# Reading mutations at a nanobody interface with an alpha-glucosidase domain

The target, an alpha-glucosidase C-terminal domain-containing protein from Butyrivibrio fibrisolvens, possibly a single domain of it: MFAFTRSYKDSTIICIYNLSKRQQSEFDLSQILTGDEEVLFSGVNGAYQEGGDNPYARDNLDPWSFYILVR

The starting binder, a 118-residue nanobody: EVQLQASGGGLVQPGGSLRLSCAASGITFSLLTMSWYRQAPGKQREVVATILPEGPTGYQDSVEGRFTISRDMAKNTVYLQMNSLKPEDTAVYFCNAIYIGRSVYPYWGQGTQVTVSS

Computed backbone of the complex, before any changes:
Amino acid sequence: MFAFTRSYKDSTIICIYNLSKRQQSEFDLSQILTGDEEVLFSGVNGAYQEGGDNPYARDNLDPWSFYILVR
Amino acid sequence: EVQLQASGGGLVQPGGSLRLSCAASGITFSLLTMSWYRQAPGKQREVVATILPEGPTGYQDSVEGRFTISRDMAKNTVYLQMNSLKPEDTAVYFCNAIYIGRSVYPYWGQGTQVTVSS
């Protein structure tokens, strides 16, 4: 699992990736997210969409899932 | 305008190799998450390999150890080296980029056909 940010004058982009075929459950997204971030893109198992639910309260990430959020 | 140009597909025998290329133009390459997807007839498009802007890579289980994603920052190009090809790898391969800058935008390239004869 990989997480990184990119900071801009007016915003911070937060990217969270599970680059694994396995569900990931050994992490705590509350260390990175507050739940108030807008999800710009999300994907699961190779499918991706605009939007999605903020994963801040999740205790797992599905295989090949990712979230790109802005705060 | 942003363009993703995929190439390198073809017909190959089982056990053979191909190298796919996806050249990106009109965009800051260092801000892209680049992925290769594939779609076989009658199946859903699936992710094959991803390389993050920071460098980390990931591979679908069925290709790990056989395929390598890489990039050339000077040529704005992402590659997929496909070794030990199997008939099950037959598909149209697509490159995808997600630009992660002040705005976030997804881009798709045209598909390139890979056929592994059984």

The target site centres on strands bearing hydrophobic and aromatic residues, including Phe2, Phe4, Ile13, Cys15, Tyr17, Leu40, Phe41 and Ile68, alongside charged Arg6. Target loops add Leu19, Gly46, Tyr48, Glu50 and Trp64.

All structures and binding changes described here are predictions, not measurements. Numbering is sequential along each chain. Each candidate mutates the incumbent, the best binder so far.

## Candidate 1

Binder Glu54 in CDR2 touches target Phe4 and salt-bridges to Arg6; CDR3's Val104 meets target Ile13, Leu40, Phe41 and Ile68. Does p.Glu54Arg + p.Val104Met improve, impair or maintain predicted binding?

It likely impairs it. No reliable binding pose emerges, so contacts cannot explain the loss, though repulsion from target Arg6 and crowding by methionine are plausible.

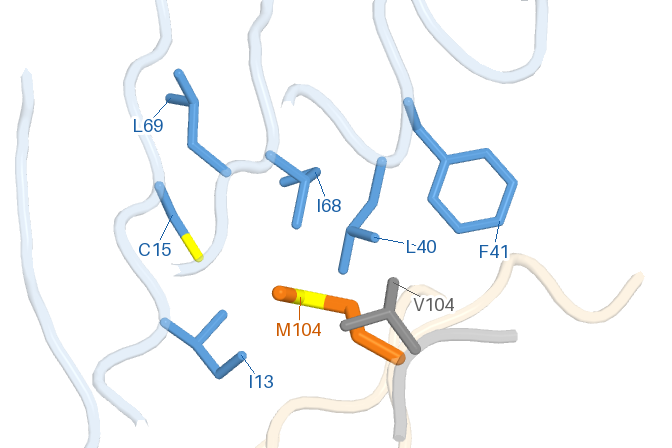
The p.Val104Met site, with the old side chain gray, the new one orange, and target residues including Ile13, Leu40, Phe41 and Ile68 blue. The close-ups each come from a single predicted structure, whose polar contacts are dashed; the text counts only contacts that most of the models share.

## Candidate 2

CDR1's Thr33 packs against and hydrogen-bonds to target Tyr17, while CDR2's Pro53 rests on target Phe4. Any predicted binding penalty from p.Thr33Asn + p.Pro53Ser?

None; it's a large bonus, and this becomes the incumbent. Asn33 keeps the bond to target Tyr17, and Ser53 adds one to target Arg6. Better polar pairing may explain the gain, but neither mutation is tested alone.

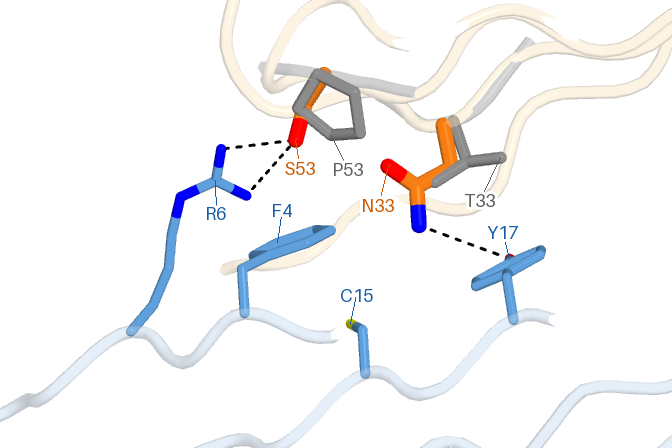
The p.Thr33Asn + p.Pro53Ser sites with target Phe4, Arg6 and Tyr17.

## Candidate 3

CDR1's Leu31 lies against target Arg6; CDR2's Tyr59 grazes target Leu19 and Trp64. Does p.Leu31Ile + p.Tyr59Asn leave binding better or worse than the incumbent's?

Neither; predicted binding looks about equal, and the incumbent stays. Ile31 still meets target Arg6 and Asn59 skims target Trp64, suggesting one conservative swap and one peripheral one.

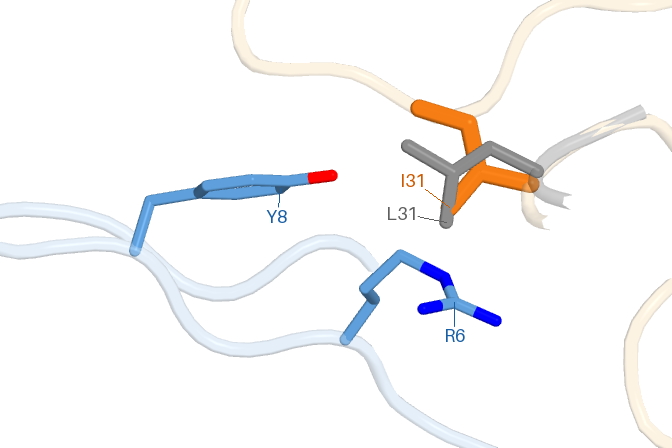
The p.Leu31Ile site with target Arg6 and Tyr8.

## Candidate 4

In CDR2, Ser53 hydrogen-bonds to target Arg6 and Thr57 just reaches target Leu19. Is p.Ser53Asn + p.Thr57Glu expected to increase affinity?

No; a decrease is expected. Asn53 only brushes target Phe4 and Arg6, and Glu57 remains marginal. Losing serine's hydrogen bond may contribute.

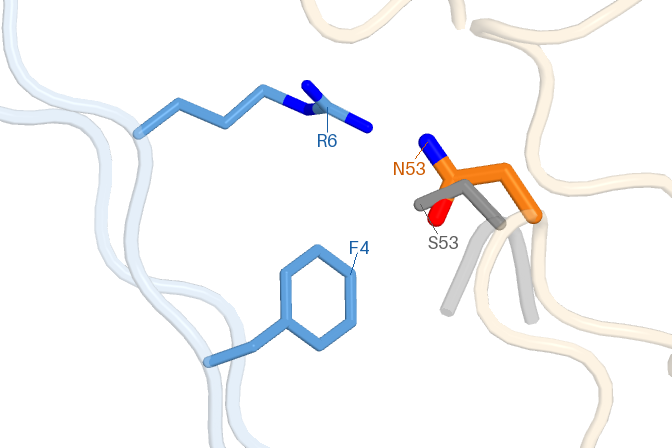
The p.Ser53Asn site with target Phe4 and Arg6.

## Candidate 5

Binder Asn33 bonds to target Tyr17, and CDR3's Pro106 sits against target Phe41 and Tyr48. Will p.Asn33Ser + p.Pro106Arg let the binder engage more strongly?

No, far less strongly in the prediction. Ser33 loses the hydrogen bond, and Arg106 forms a salt bridge with target Glu50 but leaves Tyr48. The new charge pair apparently cannot repay those losses.

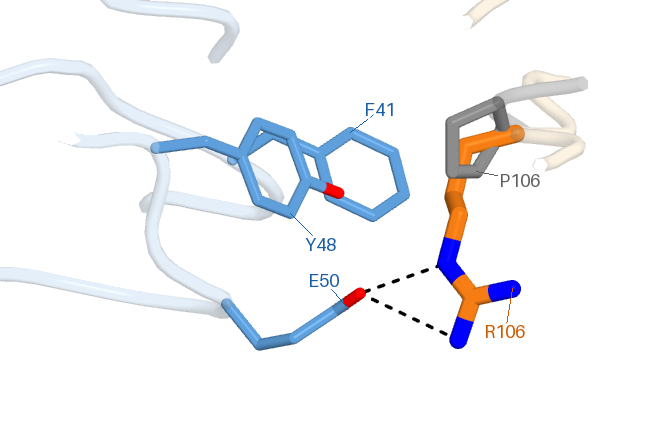
The p.Pro106Arg site with target Phe41, Tyr48 and Glu50.

## Candidate 6

CDR2's Leu52 contacts target Phe4, Tyr17 and Leu19; binder Glu54 engages target Phe4 and Arg6. Does p.Leu52Ala + p.Glu54Pro improve, impair or maintain predicted binding?

It likely maintains it, and the incumbent stays. Ala52 makes only faint contact, while Pro54 keeps target Phe4 without the salt bridge. The contacts do not explain this tolerance, but the bridge seems dispensable.

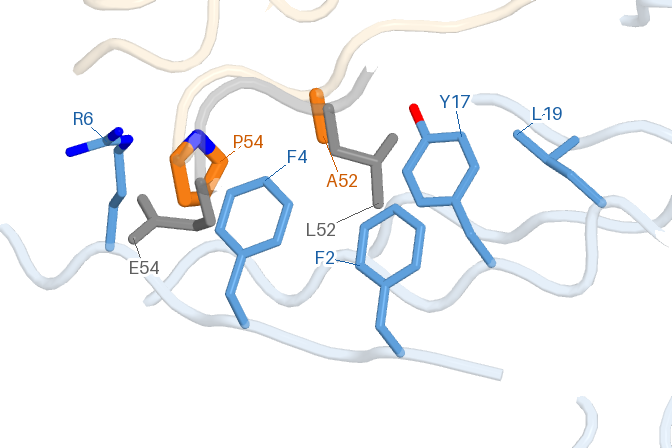
The p.Leu52Ala + p.Glu54Pro sites with target Phe2, Phe4, Arg6, Tyr17 and Leu19.

## Candidate 7

CDR1's Ser30 grazes target Arg6. CDR3's Ile100 nestles among target Arg6, Ile13, Cys15 and Ile68, with backbone hydrogen bonds to Arg6 and Tyr8. Any binding penalty from p.Ser30Arg + p.Ile100Phe?

Yes, a predicted penalty. Arg30 finds no lasting partner. Phe100 reaches target Phe4 but loses both backbone bonds, perhaps because its ring displaces the loop.

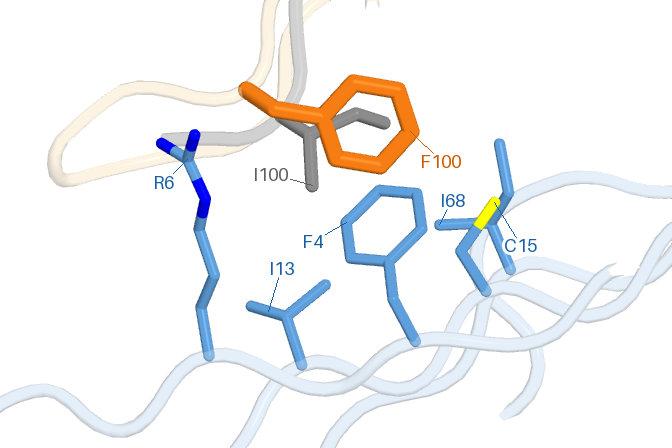
The p.Ile100Phe site with target Phe4, Arg6, Ile13, Cys15 and Ile68.

## Candidate 8

Binder Ser53 bonds to target Arg6, and binder Val104 occupies the patch around target Leu40. Does p.Ser53Arg + p.Val104Ile leave predicted binding better or worse?

Worse. Ile104 keeps valine's partners, whereas Arg53 replaces a hydrogen bond with a positive charge beside target Arg6. Repulsion is a likely cause, although extra bulk at 104 cannot be excluded.

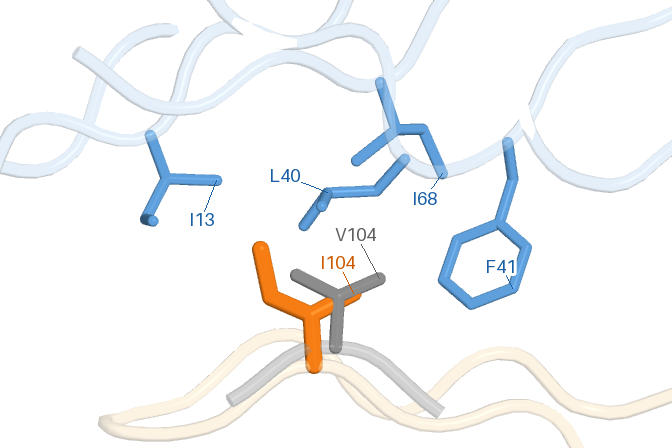
The p.Val104Ile site with target Ile13, Leu40, Phe41 and Ile68.

## Candidate 9

Binder Glu54 meets target Phe4 and Arg6; binder Pro106 meets target Phe41 and Tyr48. Is p.Glu54Ile + p.Pro106Asp expected to increase affinity?

Yes, an increase is expected, and both mutations join the incumbent. Ile54 retains target Phe4, while Asp106 keeps both aromatic partners and hydrogen-bonds to target Tyr48. Nonpolar packing and the new bond apparently outweigh the lost salt bridge and the like charge of nearby target Glu50.

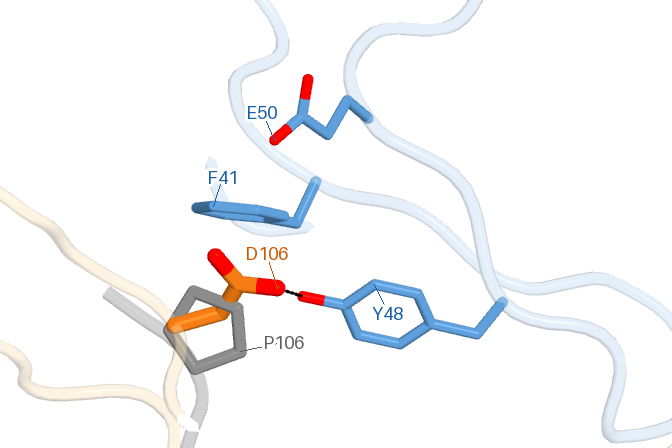
The p.Pro106Asp site with target Phe41, Tyr48 and Glu50.

## Candidate 10

Binder Asn33 bonds to and leans on target Tyr17; CDR2's Gly58 skims target Leu19 and Trp64. Will p.Asn33Gln + p.Gly58Ala strengthen modelled engagement?

No, it weakens it. Gln33 preserves the Tyr17 contacts and Ala58 packs against both its target neighbours, but binder Thr50, Leu52 and Ile98 each lose a partner. The larger side chains may shift the surrounding fit.

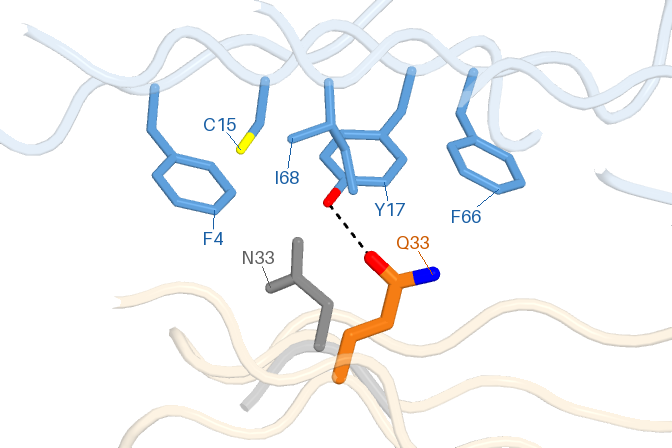
The p.Asn33Gln site with target Phe4, Tyr17 and Phe66.

## Candidate 11

Binder Asn33 holds target Tyr17, and binder Ile54 covers target Phe4. Does p.Asn33Asp + p.Ile54Gln improve, impair or maintain predicted binding?

It likely impairs it. Asp33 keeps the hydrogen bond without the packing, and Gln54 scarcely reaches target Phe4. Added charge and polarity probably suit this aromatic surface poorly.

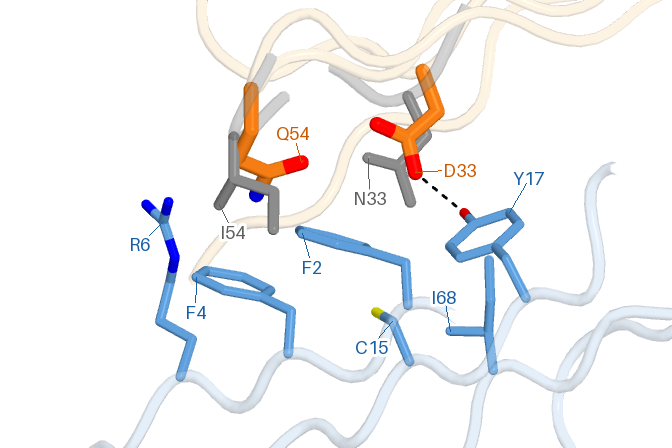
The p.Asn33Asp + p.Ile54Gln sites with target Phe4, Arg6 and Tyr17.

## Candidate 12

Binder Asn33 bonds to target Tyr17; binder Asp106 packs against target Phe41 and Tyr48, bonding to the latter. Any binding penalty from p.Asn33Tyr + p.Asp106Ser?

Yes, a penalty is predicted. Tyr33 touches target Tyr17 without bonding, while Ser106 bonds to target Tyr48 without packing against it. Each seems to supply only part of the former interaction.

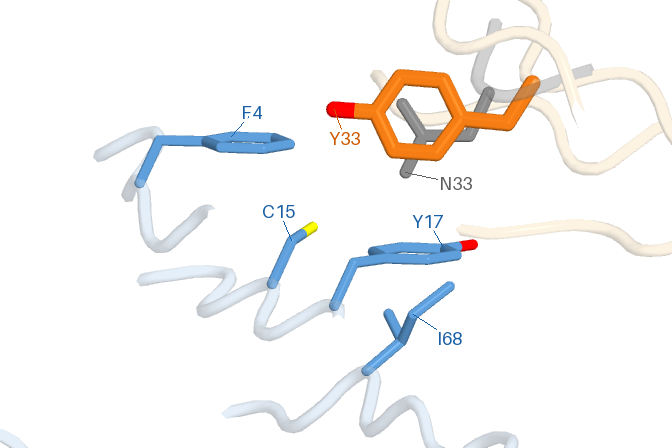
The p.Asn33Tyr site with target Phe4, Cys15, Tyr17 and Ile68.

## Candidate 13

Binder Thr57 brushes target Leu19, and binder Asp106 engages target Phe41 and Tyr48 near Glu50. Does p.Thr57Gly + p.Asp106Glu leave predicted binding better or worse?

Far worse. The complex cannot be modelled reliably, so explanations are tentative: glycine may loosen CDR2, or the longer acid may fit poorly.

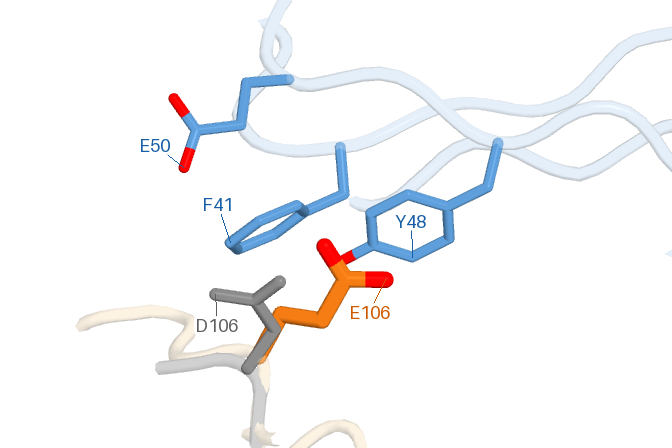
The p.Asp106Glu site, with the variant laid onto the incumbent's pose, beside target Phe41, Tyr48 and Glu50.

## Candidate 14

Binder Leu31 and Ile100 both touch target Arg6, and the latter also meets target Ile13, Cys15 and Ile68. Will p.Leu31Val + p.Ile100Glu let the binder engage more strongly?

No, much weaker engagement is predicted. Val31 keeps its contact. Glu100 salt-bridges to target Arg6 but abandons Ile13 and Ile68. Placing a charge in this hydrophobic patch probably costs more than the bridge returns.

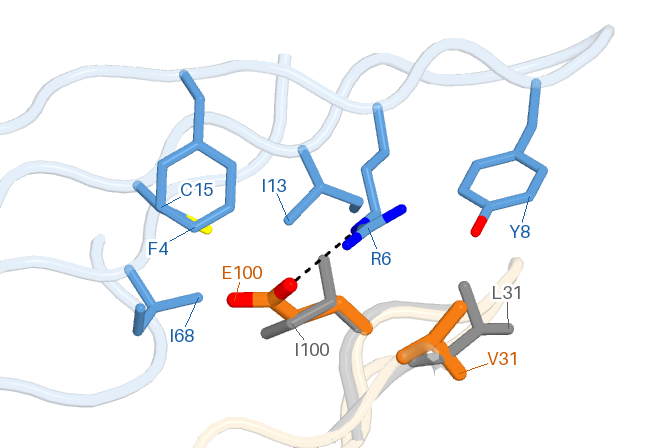
The p.Leu31Val + p.Ile100Glu sites with target Arg6, Ile13, Cys15 and Ile68.

## Candidate 15

Binder Leu31 rests on target Arg6, and binder Asp106 on target Phe41 and Tyr48. Is p.Leu31Tyr + p.Asp106Glu expected to increase affinity?

No; a large decrease is expected. Tyr31 makes no stable contact. Glu106 keeps both aromatic partners, but binder Ile98 leaves target Tyr48 and binder Ile100 loses its backbone bond to target Tyr8. Either larger residue could be unsettling CDR3.

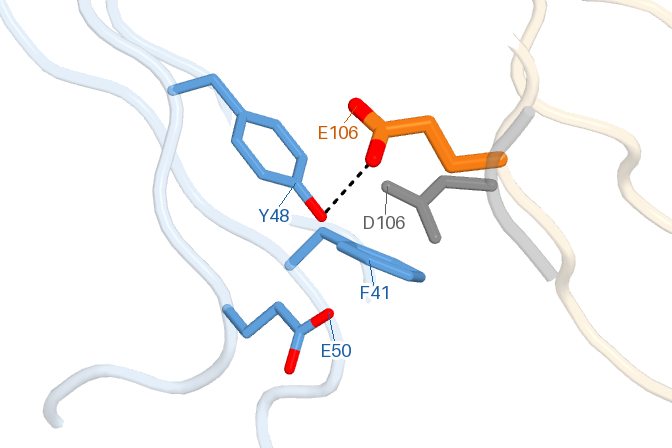
The p.Asp106Glu site with target Phe41, Tyr48 and Glu50.

## Candidate 16

CDR2's Thr50 touches target Leu19; binder Ile100 contacts target Arg6, Ile13, Cys15 and Ile68. Does p.Thr50Val + p.Ile100Leu improve, impair or maintain predicted binding?

It likely improves it, and both mutations are carried forward. Val50 offers target Leu19 a wholly nonpolar partner. Leu100 trades target Ile13 and Ile68 for Phe4, keeping the backbone bond to Tyr8. Either change may refine the hydrophobic fit.

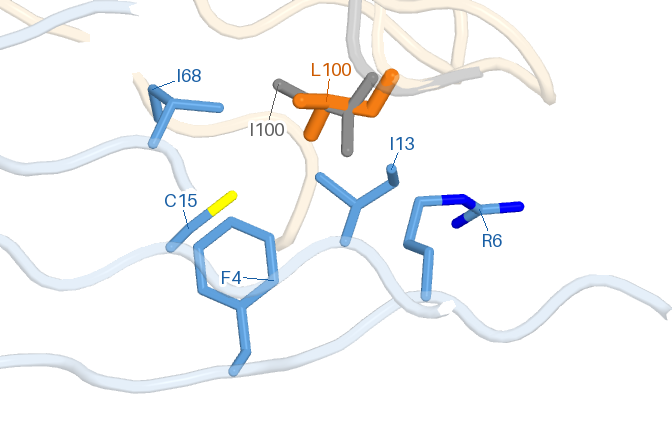
The p.Ile100Leu site with target Phe4, Arg6, Ile13, Cys15 and Ile68.

## Candidate 17

Binder Ser53 now only grazes target Phe4, on which binder Ile54 rests. Any binding penalty from p.Ser53Trp + p.Ile54Met?

Yes, a large predicted penalty. Trp53 lies against target Arg6 and Met54 keeps target Phe4, but binder Leu100 and Ile98 lose target Arg6 and Ile68, respectively. The bulky indole may disturb CDR3's seating.

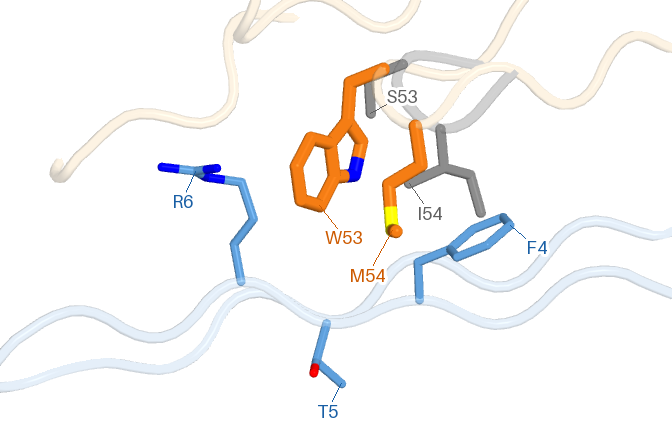
The p.Ser53Trp + p.Ile54Met sites with target Phe4, Thr5 and Arg6.

## Candidate 18

Binder Asn33 hydrogen-bonds to target Tyr17, while binder Ser53 sits at the edge of target Phe4. Does p.Asn33Phe + p.Ser53Ala leave predicted binding better or worse?

Worse. Phe33 packs against target Tyr17 and Phe66 but loses the hydrogen bond, and Ala53 just brushes target Arg6. Extra aromatic contact apparently does not replace the small polar groups.

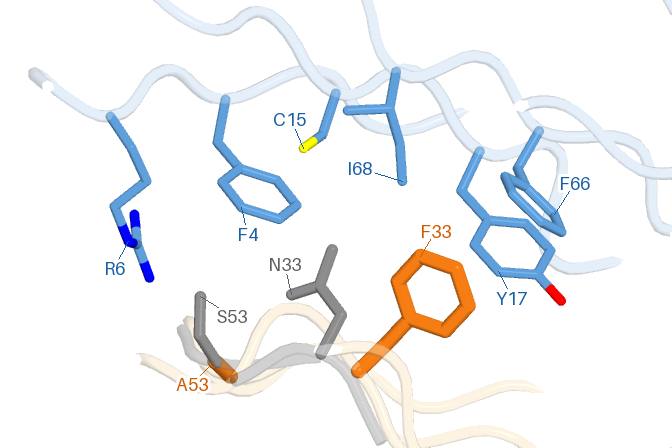
The p.Asn33Phe + p.Ser53Ala sites with target Phe4, Arg6, Tyr17 and Phe66.

## Candidate 19

In CDR3, Ile98 contacts target Phe41, Tyr48 and Ile68, and binder Leu100 contacts target Phe4, Arg6 and Cys15. Is p.Ile98Glu + p.Leu100Ile expected to increase affinity?

No; a large decrease is expected. Glu98 exchanges its packing for a hydrogen bond to target Tyr17, and Ile100 shifts to target Tyr17 and Ile68. Since earlier incumbents tolerate Ile100, the charge at 98 is the likelier cause, though it is not isolated.

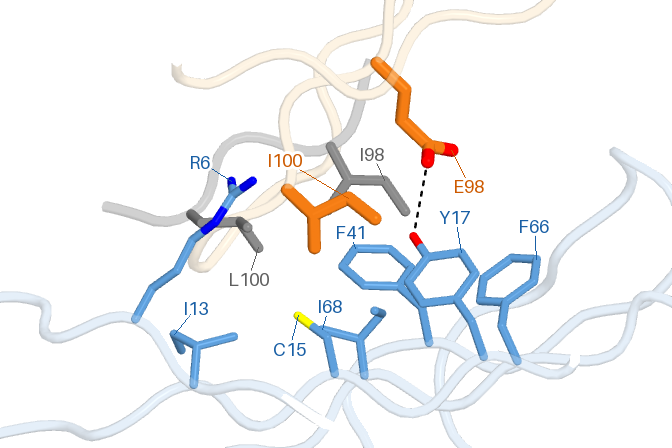
The p.Ile98Glu + p.Leu100Ile sites with target Arg6, Tyr17, Phe41 and Ile68.

## The overall best design

Candidate 16 is the overall best: EVQLQASGGGLVQPGGSLRLSCAASGITFSLLNMSWYRQAPGKQREVVAVILSIGPTGYQDSVEGRFTISRDMAKNTVYLQMNSLKPEDTAVYFCNAIYLGRSVYDYWGQGTQVTVSS

It carries p.Thr33Asn + p.Thr50Val + p.Pro53Ser + p.Glu54Ile + p.Ile100Leu + p.Pro106Asp. Its interface is confidently modelled, and its predicted binding is far better than the starting nanobody's.

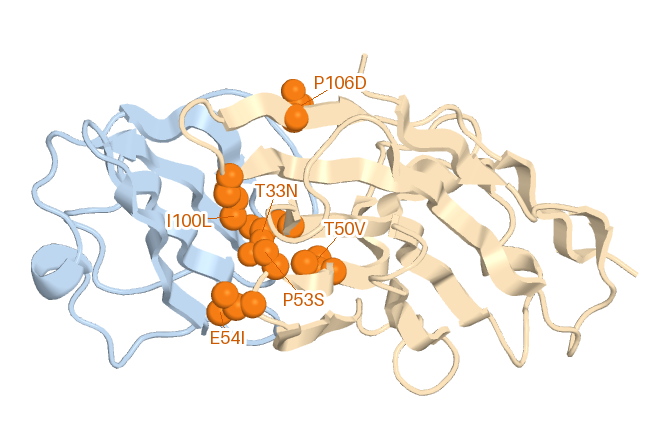
The whole final complex, with the target pale blue, the binder pale orange and the side chains that differ from the start as orange spheres.

## What this target wants

The predictions favor aliphatic side chains against the target's hydrophobic face. Binder Ile98, Leu100 and Val104 form the CDR3 core, with a backbone bond from position 100 to target Tyr8. In CDR2, Val50 meets target Leu19 and Ile54 meets target Phe4.

Around that core, they favor compact polar binder residues: Asn33 bonding to target Tyr17, Asp106 bonding to target Tyr48, and serine at 53, although its bond to target Arg6 does not persist. Binder positions 52 and 59 appear more forgiving.

Because the mutations come in pairs, each preference is an inference. With that caution, the predictions argue against acids at binder 98 or 100, arginine near target Arg6, aromatic bulk at binder 31, 33, 53 or 100, and longer side chains at 104 or 106. They do not reward trading hydrophobic packing for a new salt bridge.